# Redesigning a nanobody against a Tai4 family immunity protein

The target was a T6SS amidase immunity protein of the Tai4 family, from Vibrionaceae, and the binder was a nanobody, numbered sequentially along its chain.

Target sequence: MEIRRLVGSIGITLCSLSATASPLSTQSDEQLFKNFALASCIATYYKGSDVAKDAITAMQGYREFSELPLESFFEVSYLLEKDDMASYKSKNGSIIELAYCVDFSNSDGVKKLYAKAKSEL

Starting nanobody: QVQLVESGGGSVQAGGSLRLSCAASGQTESIMVWGWFRQAPGKEREGVAALWVPFGLTYYADSVKGRFTVSLDNAKNTVYLQMNSLKPEDTALYYCAARSRKSEPKKLRDLFNYWGQGTQVTVSA

Every structure and every binding effect described here was computed, not measured; plausible as they may be, they remain predictions.

## Round 1: L to F at position 108

With L to F at position 108, predicted binding held steady, and the starting design stayed the running best. This residue sits in CDR3. The binder's L108 packed against the target's S72, K116, A117 and E120, and its backbone hydrogen-bonded to E120. F108 kept all of that and reached E71 and E75 as well. One hydrophobic side chain had replaced another, which may be why little changed; the wider contact brought no predicted gain.

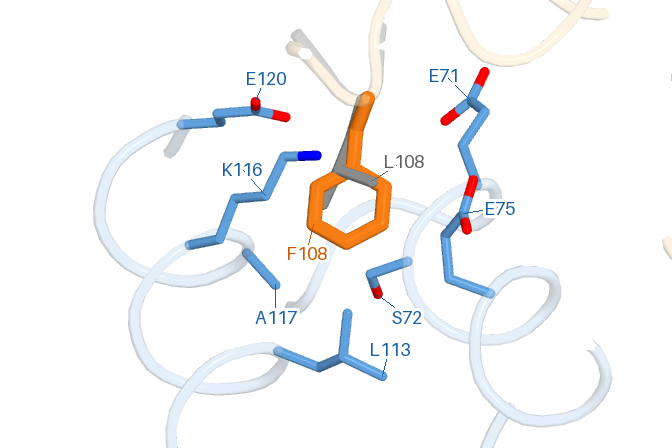
L to F at binder position 108, with the old side chain in gray, the new one in orange and target residues including S72, K116, A117 and E120 in blue. Each close-up shows one of several predicted models, with close polar atoms joined by dashes; a bond that most other predictions lack is treated as absent in the text.

## Round 2: R to K at position 109

The mutation R to K at position 109 may render the binder, relative to the running best, equally potent at binding the target, so it was not carried forward. In CDR3, the binder's R109 held the target's E120 twice, through its own backbone and from its side chain to the backbone of E120. K109 only grazed E120. Elsewhere, the binder's E104 formed a salt bridge with the target's K82, which perhaps offset the loss.

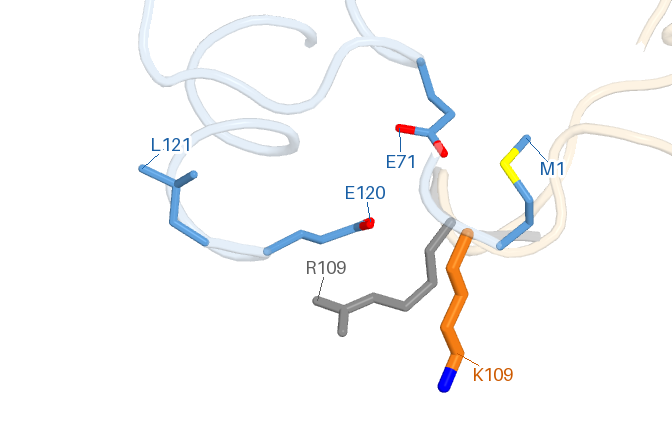
R to K at binder position 109, shown with target residues M1, E71, E120 and L121.

## Round 3: Y to R at position 59

It would seem that Y to R at position 59 leaves predicted affinity for the target lower, and the running best stood. The binder's Y59, in CDR2, packed on the target's R63 and L70. For R59 the model gave no placement that could be trusted, so its new contacts can't be read. A plausible reason for the loss is charge: arginine brought a positive group toward R63, which is positive too, and gave up the aromatic ring.

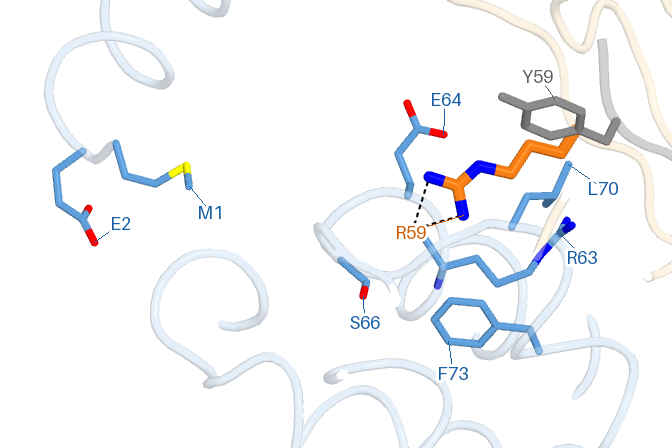
Y to R at binder position 59, shown with target residues including R63, E64 and L70.

## Round 4: P to V at position 105

Modeling suggested that, upon P to V at position 105, the binder retained its affinity for the target; the running best was unchanged. This CDR3 residue met the target through a backbone hydrogen bond to K116. V105 kept that bond and added packing against E75. Because the bond comes from the backbone, it could survive a change of side chain, which fits the flat result.

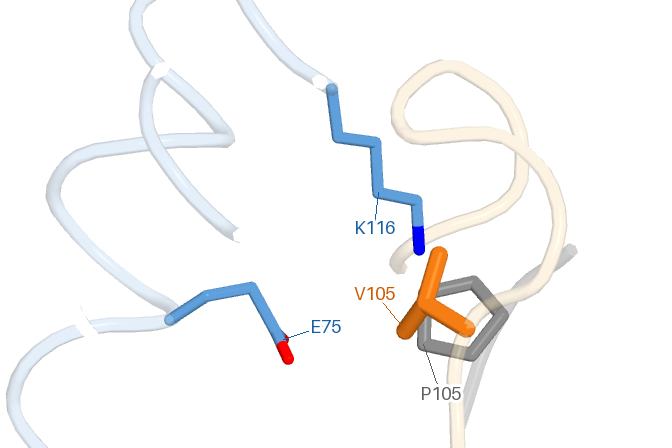
P to V at binder position 105, shown with target residues E75 and K116.

## Round 5: L to H at position 111

With L to H at position 111 in place, predicted binding to the target was about the same as for the running best, which stayed as it was. The binder's L111, in CDR3, packed on the target's E71, F74 and E75. H111 touched the same three residues and added a hydrogen bond to E75. The preserved packing probably accounts for the steady result, with the extra polar contact bringing no visible advantage.

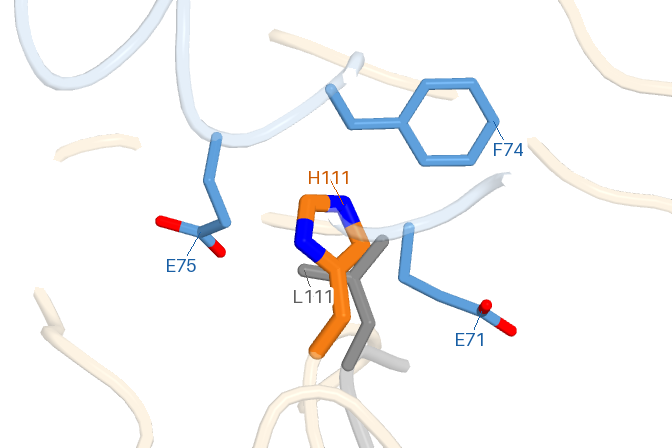
L to H at binder position 111, shown with target residues E71, F74 and E75.

## Round 6: F to Y at position 112

Were the binder to take on F to Y at position 112, the predicted result would be an improvement in binding. The mutation was carried forward, making this the new running best. F112, late in CDR3, had no lasting contact with the target, and Y112 made only a light one with E71 and F74. Nearby, the binder's P105 now packed on E75 and L108 on E71, while M32 let go of S77. Tyrosine adds a polar hydroxyl to the same ring, but these contacts are too slight to explain the gain with confidence.

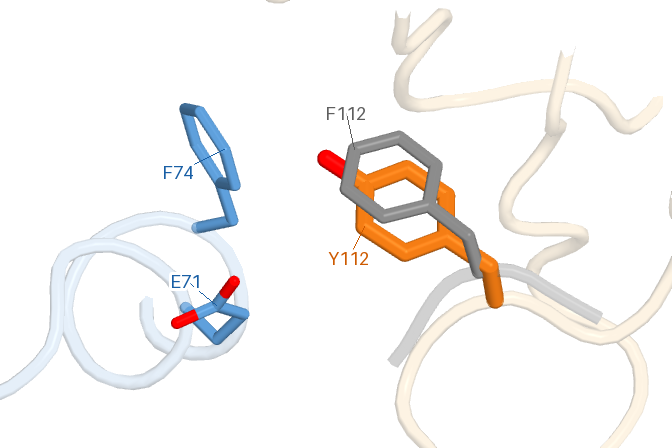
F to Y at binder position 112, shown with target residues E71 and F74.

## Round 7: K to W at position 106

With K to W at position 106, predicted binding weakened, and the running best kept its lysine. In CDR3, K106 contributed a hydrogen bond from its backbone to the target's K116. The position of W106 could not be modelled reliably, so the fate of that bond is uncertain. Tryptophan is far bulkier and less polar than lysine, and it may have fitted poorly here, though the contacts alone don't settle it.

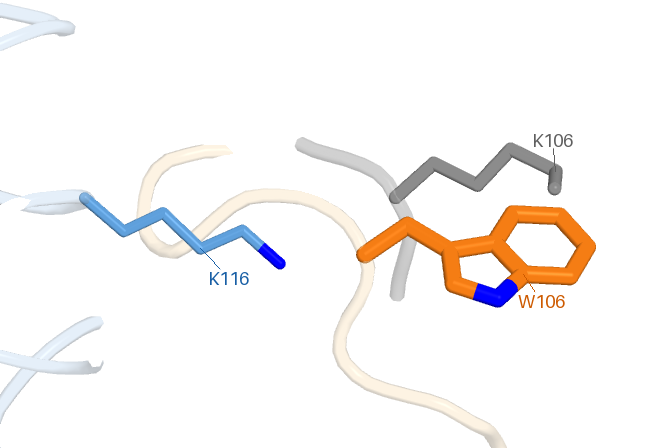
K to W at binder position 106, with the variant laid onto the earlier design's pose and target residue K116 shown.

## Round 8: Y to K at position 59

The mutation Y to K at position 59 may render the binder, relative to the running best, far less potent at binding the target, by prediction. It was dropped. In the running best, Y59 packed on the target's R63, L70 and F74. K59, like R59 before it, could not be placed dependably. The same inference applies: a positive, non-aromatic side chain seems a poor replacement for tyrosine beside R63 and two hydrophobic residues.

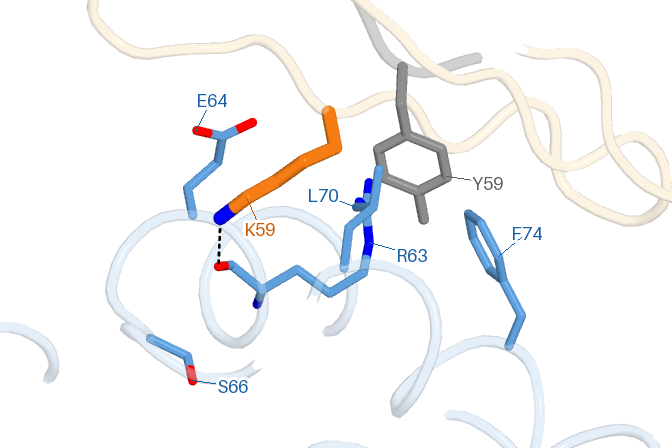
Y to K at binder position 59, shown with target residues including R63, L70 and F74.

## Round 9: W to L at position 52

It would seem that W to L at position 52 leaves predicted affinity for the target much higher, and this became the new running best. The surprise lies in the contacts. The binder's W52, in CDR2, packed on the target's F36, M59, F74 and S77 and hydrogen-bonded to S77; L52 kept only F74. The whole pose shifted, however, with M32 regaining S77 and L57 reaching M59, although P105 lost E75 and K65 came near R63, a like charge. Perhaps the smaller side chain let the binder settle differently, but the contact list does not explain so large a gain.

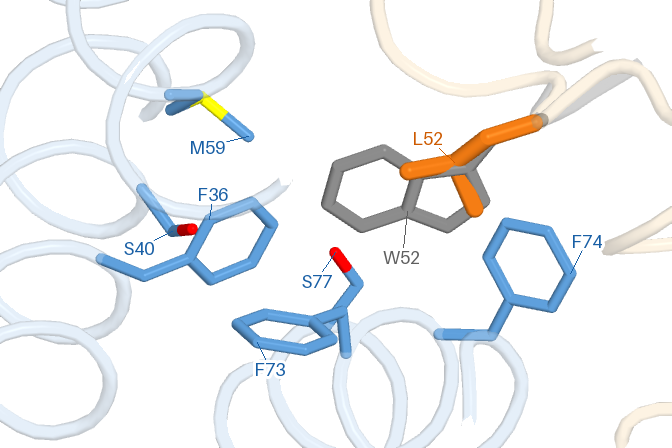
W to L at binder position 52, shown with target residues including F36, M59, F74 and S77.

## Round 10: P to T at position 54

Modeling suggested that, upon P to T at position 54, the binder retained its affinity for the target, and the running best kept proline. P54, in CDR2, only brushed the target's E81, and T54 did no more. Nearby, the binder's R101 exchanged packing on E81 for packing on Y78. With so little contact at position 54 before or after, a flat prediction is unsurprising.

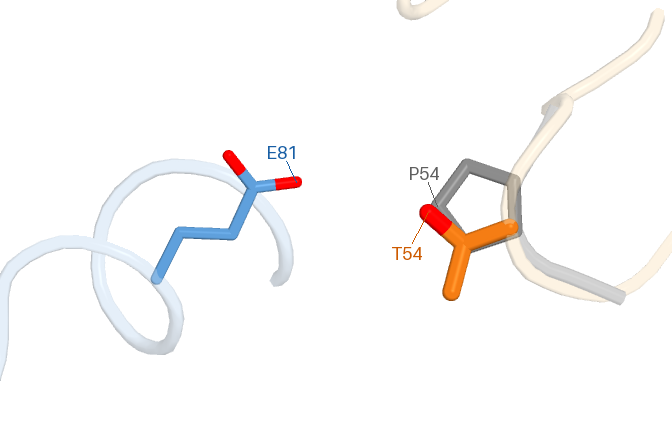
P to T at binder position 54, shown with target residue E81.

## Round 11: Y to A at position 59

With Y to A at position 59 in place, predicted binding to the target was far weaker than for the running best, which was kept. Y59 had packed on the target's R63, L70 and F74; A59 held on to L70 alone. Alanine carries no charge, so repulsion from R63 can't be the whole story at this position. Loss of the large aromatic ring is the reason that fits all three replacements tried here.

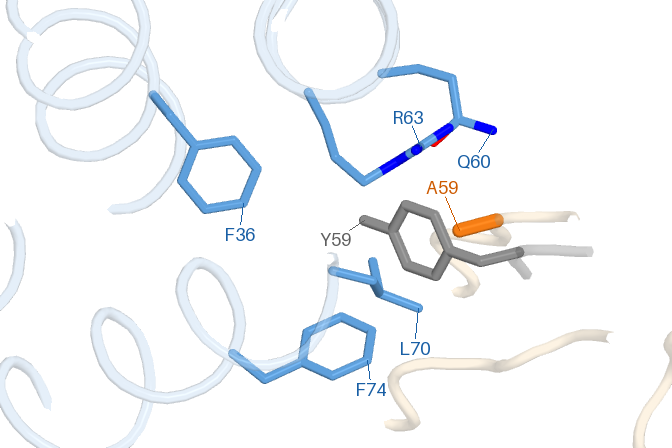
Y to A at binder position 59, shown with target residues F36, Q60, R63, L70 and F74.

## Round 12: L to F at position 111

Were the binder to take on L to F at position 111, the predicted result would be no change in binding, and leucine stayed in the running best. F111 packed on the same target residues as L111: E71, F74 and E75. Around it, the binder's K65 gained a salt bridge with E64, while R99 lost its own with E75 and R109 lost its backbone bond to E120. A hydrophobic side chain of either shape seemed acceptable.

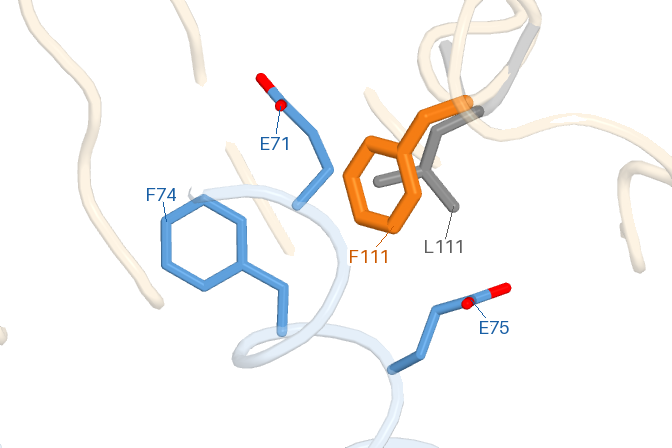
L to F at binder position 111, shown with target residues E71, F74 and E75.

## Round 13: E to D at position 104

With E to D at position 104, predicted binding held steady, and the running best did not change. In CDR3, E104 packed on and hydrogen-bonded to the target's Y78, and formed a salt bridge with K82. D104, with the same charge on a shorter side chain, only skimmed Y78. Those contacts, then, appeared to add little to the prediction.

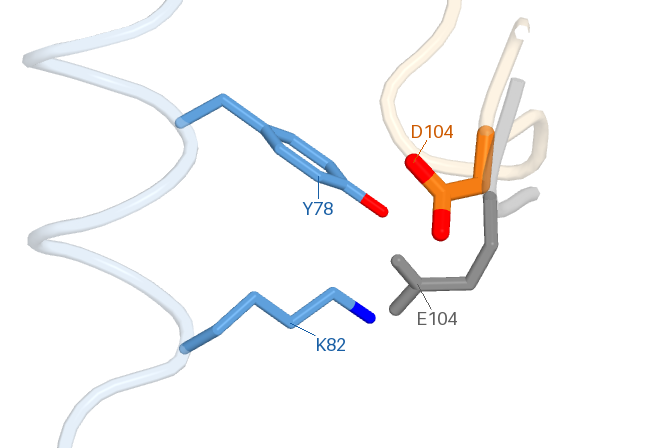
E to D at binder position 104, shown with target residues Y78 and K82.

## Round 14: R to S at position 101

The mutation R to S at position 101 may render the binder, relative to the running best, less potent at binding the target, by prediction, so arginine remained. R101, in CDR3, packed on the target's E81 and formed a salt bridge with it. S101 packed on Y78 instead. Serine has no charge to offer E81, and the lost salt bridge is the likely reason.

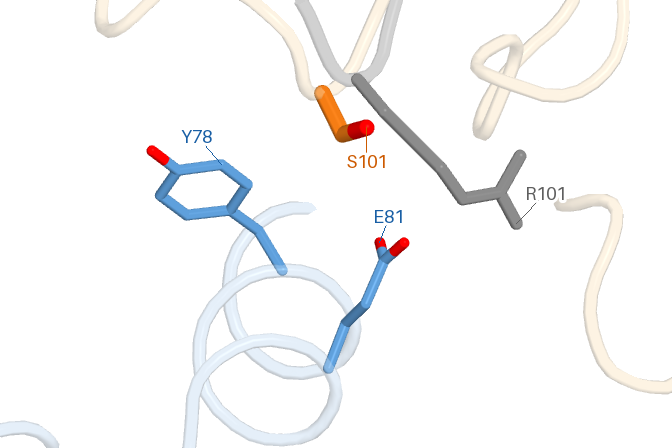
R to S at binder position 101, shown with target residues Y78 and E81.

## Round 15: R to A at position 101

It would seem that R to A at position 101 leaves predicted affinity for the target lower, and the running best again kept R101. Its salt bridge with the target's E81 disappeared, and A101 merely skirted Y78. The binder's E104 also lost its hydrogen bond to Y78. As with serine, an uncharged side chain left E81 without its partner.

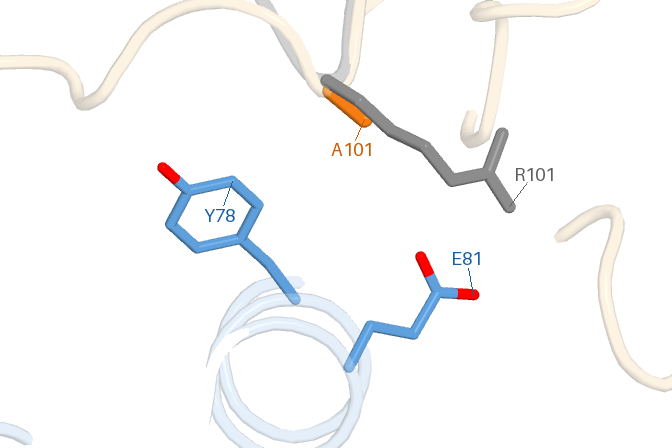
R to A at binder position 101, shown with target residues Y78 and E81.

## Round 16: Y to I at position 112

Modeling suggested that, upon Y to I at position 112, the binder lost much of its affinity for the target, and the running best held on to tyrosine. Y112 had packed on the target's E71; I112 had no lasting contact. Isoleucine is hydrophobic but lacks both ring and hydroxyl, so either could matter. The single lost contact looks small beside the size of the predicted drop.

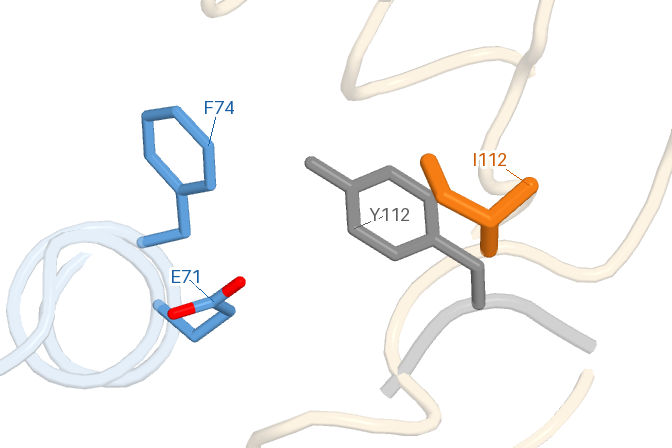
Y to I at binder position 112, shown with target residues E71 and F74.

## Round 17: L to K at position 111

With L to K at position 111 in place, predicted binding to the target was far weaker than for the running best, which stayed put. L111 had packed on the target's E71, F74 and E75, and K111 kept only E71. One might expect lysine to suit two glutamates, yet no salt bridge appeared. The loss of hydrophobic packing on F74 probably cost more.

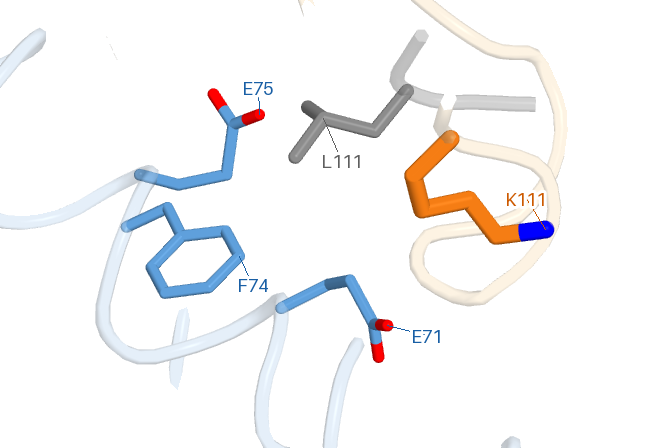
L to K at binder position 111, shown with target residues E71, F74 and E75.

## Round 18: P to Q at position 54

Were the binder to take on P to Q at position 54, the predicted result would be an improvement in binding, and the mutation was carried forward. Where P54 had only brushed the target's E81, Q54 hydrogen-bonded to T44 and S77. Its longer polar side chain suits those polar neighbors, a likely reason for the gain. The binder's K65 also formed a salt bridge with E64, while P105 lost its backbone bond to K116.

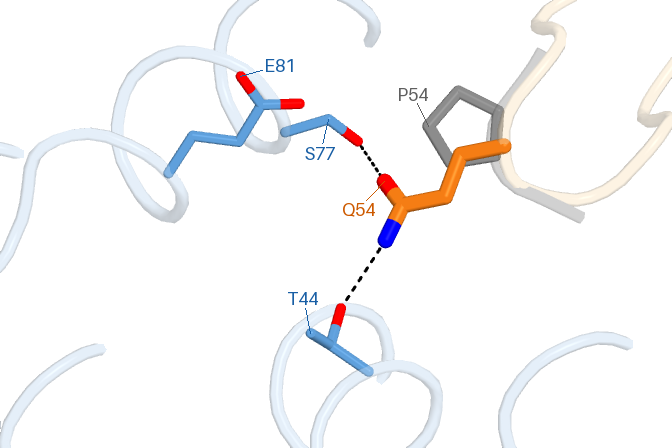
P to Q at binder position 54, shown with target residues T44, S77 and E81.

## The overall best design

The last running best was the overall best, predicted to bind far better than the start. It carried W to L at 52, P to Q at 54 and F to Y at 112.

Final nanobody: QVQLVESGGGSVQAGGSLRLSCAASGQTESIMVWGWFRQAPGKEREGVAALLVQFGLTYYADSVKGRFTVSLDNAKNTVYLQMNSLKPEDTALYYCAARSRKSEPKKLRDLYNYWGQGTQVTVSA

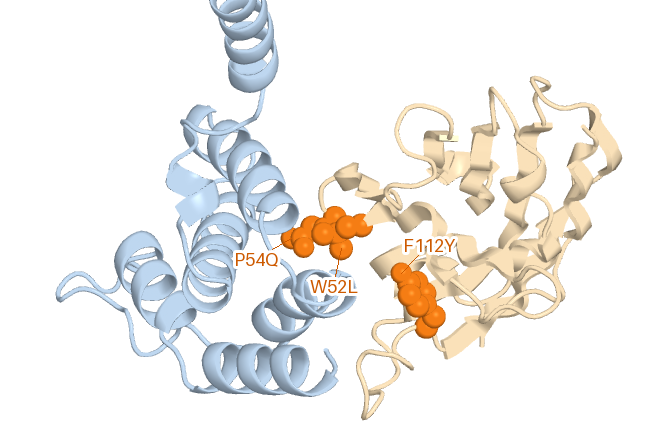
The whole final complex, with the target in pale blue, the binder in pale orange and the side chains that differ from the start as orange spheres.

## What this target wants from a binder

The predictions favor a hydrophobic center ringed by well-matched polar and charged contacts. At position 59 they favor tyrosine, facing R63, L70 and F74; arginine, lysine and alanine all lost. At 111, leucine, phenylalanine and histidine served about equally beside F74, but lysine is best avoided. Position 108 accepted either leucine or phenylalanine.

At 101, a positive side chain to pair with E81 is favored over serine or alanine. At 54, glutamine, able to reach T44 and S77, was preferred to proline, while threonine gained nothing. Tyrosine was the best of three residues at 112 and leucine beat tryptophan at 52, though the contacts leave both preferences only partly explained.

Positions 104, 105 and 109 tolerated the one conservative or modest change tried at each, whereas tryptophan at 106 is a change to avoid. M32, V33, A50, F55, L57 and R99 also touched the target in the final model, but none was mutated, so their importance remains open. The broader lesson is that more contacts did not reliably mean stronger predicted binding: F108 gained them without benefit, and L52 shed them and came out well ahead.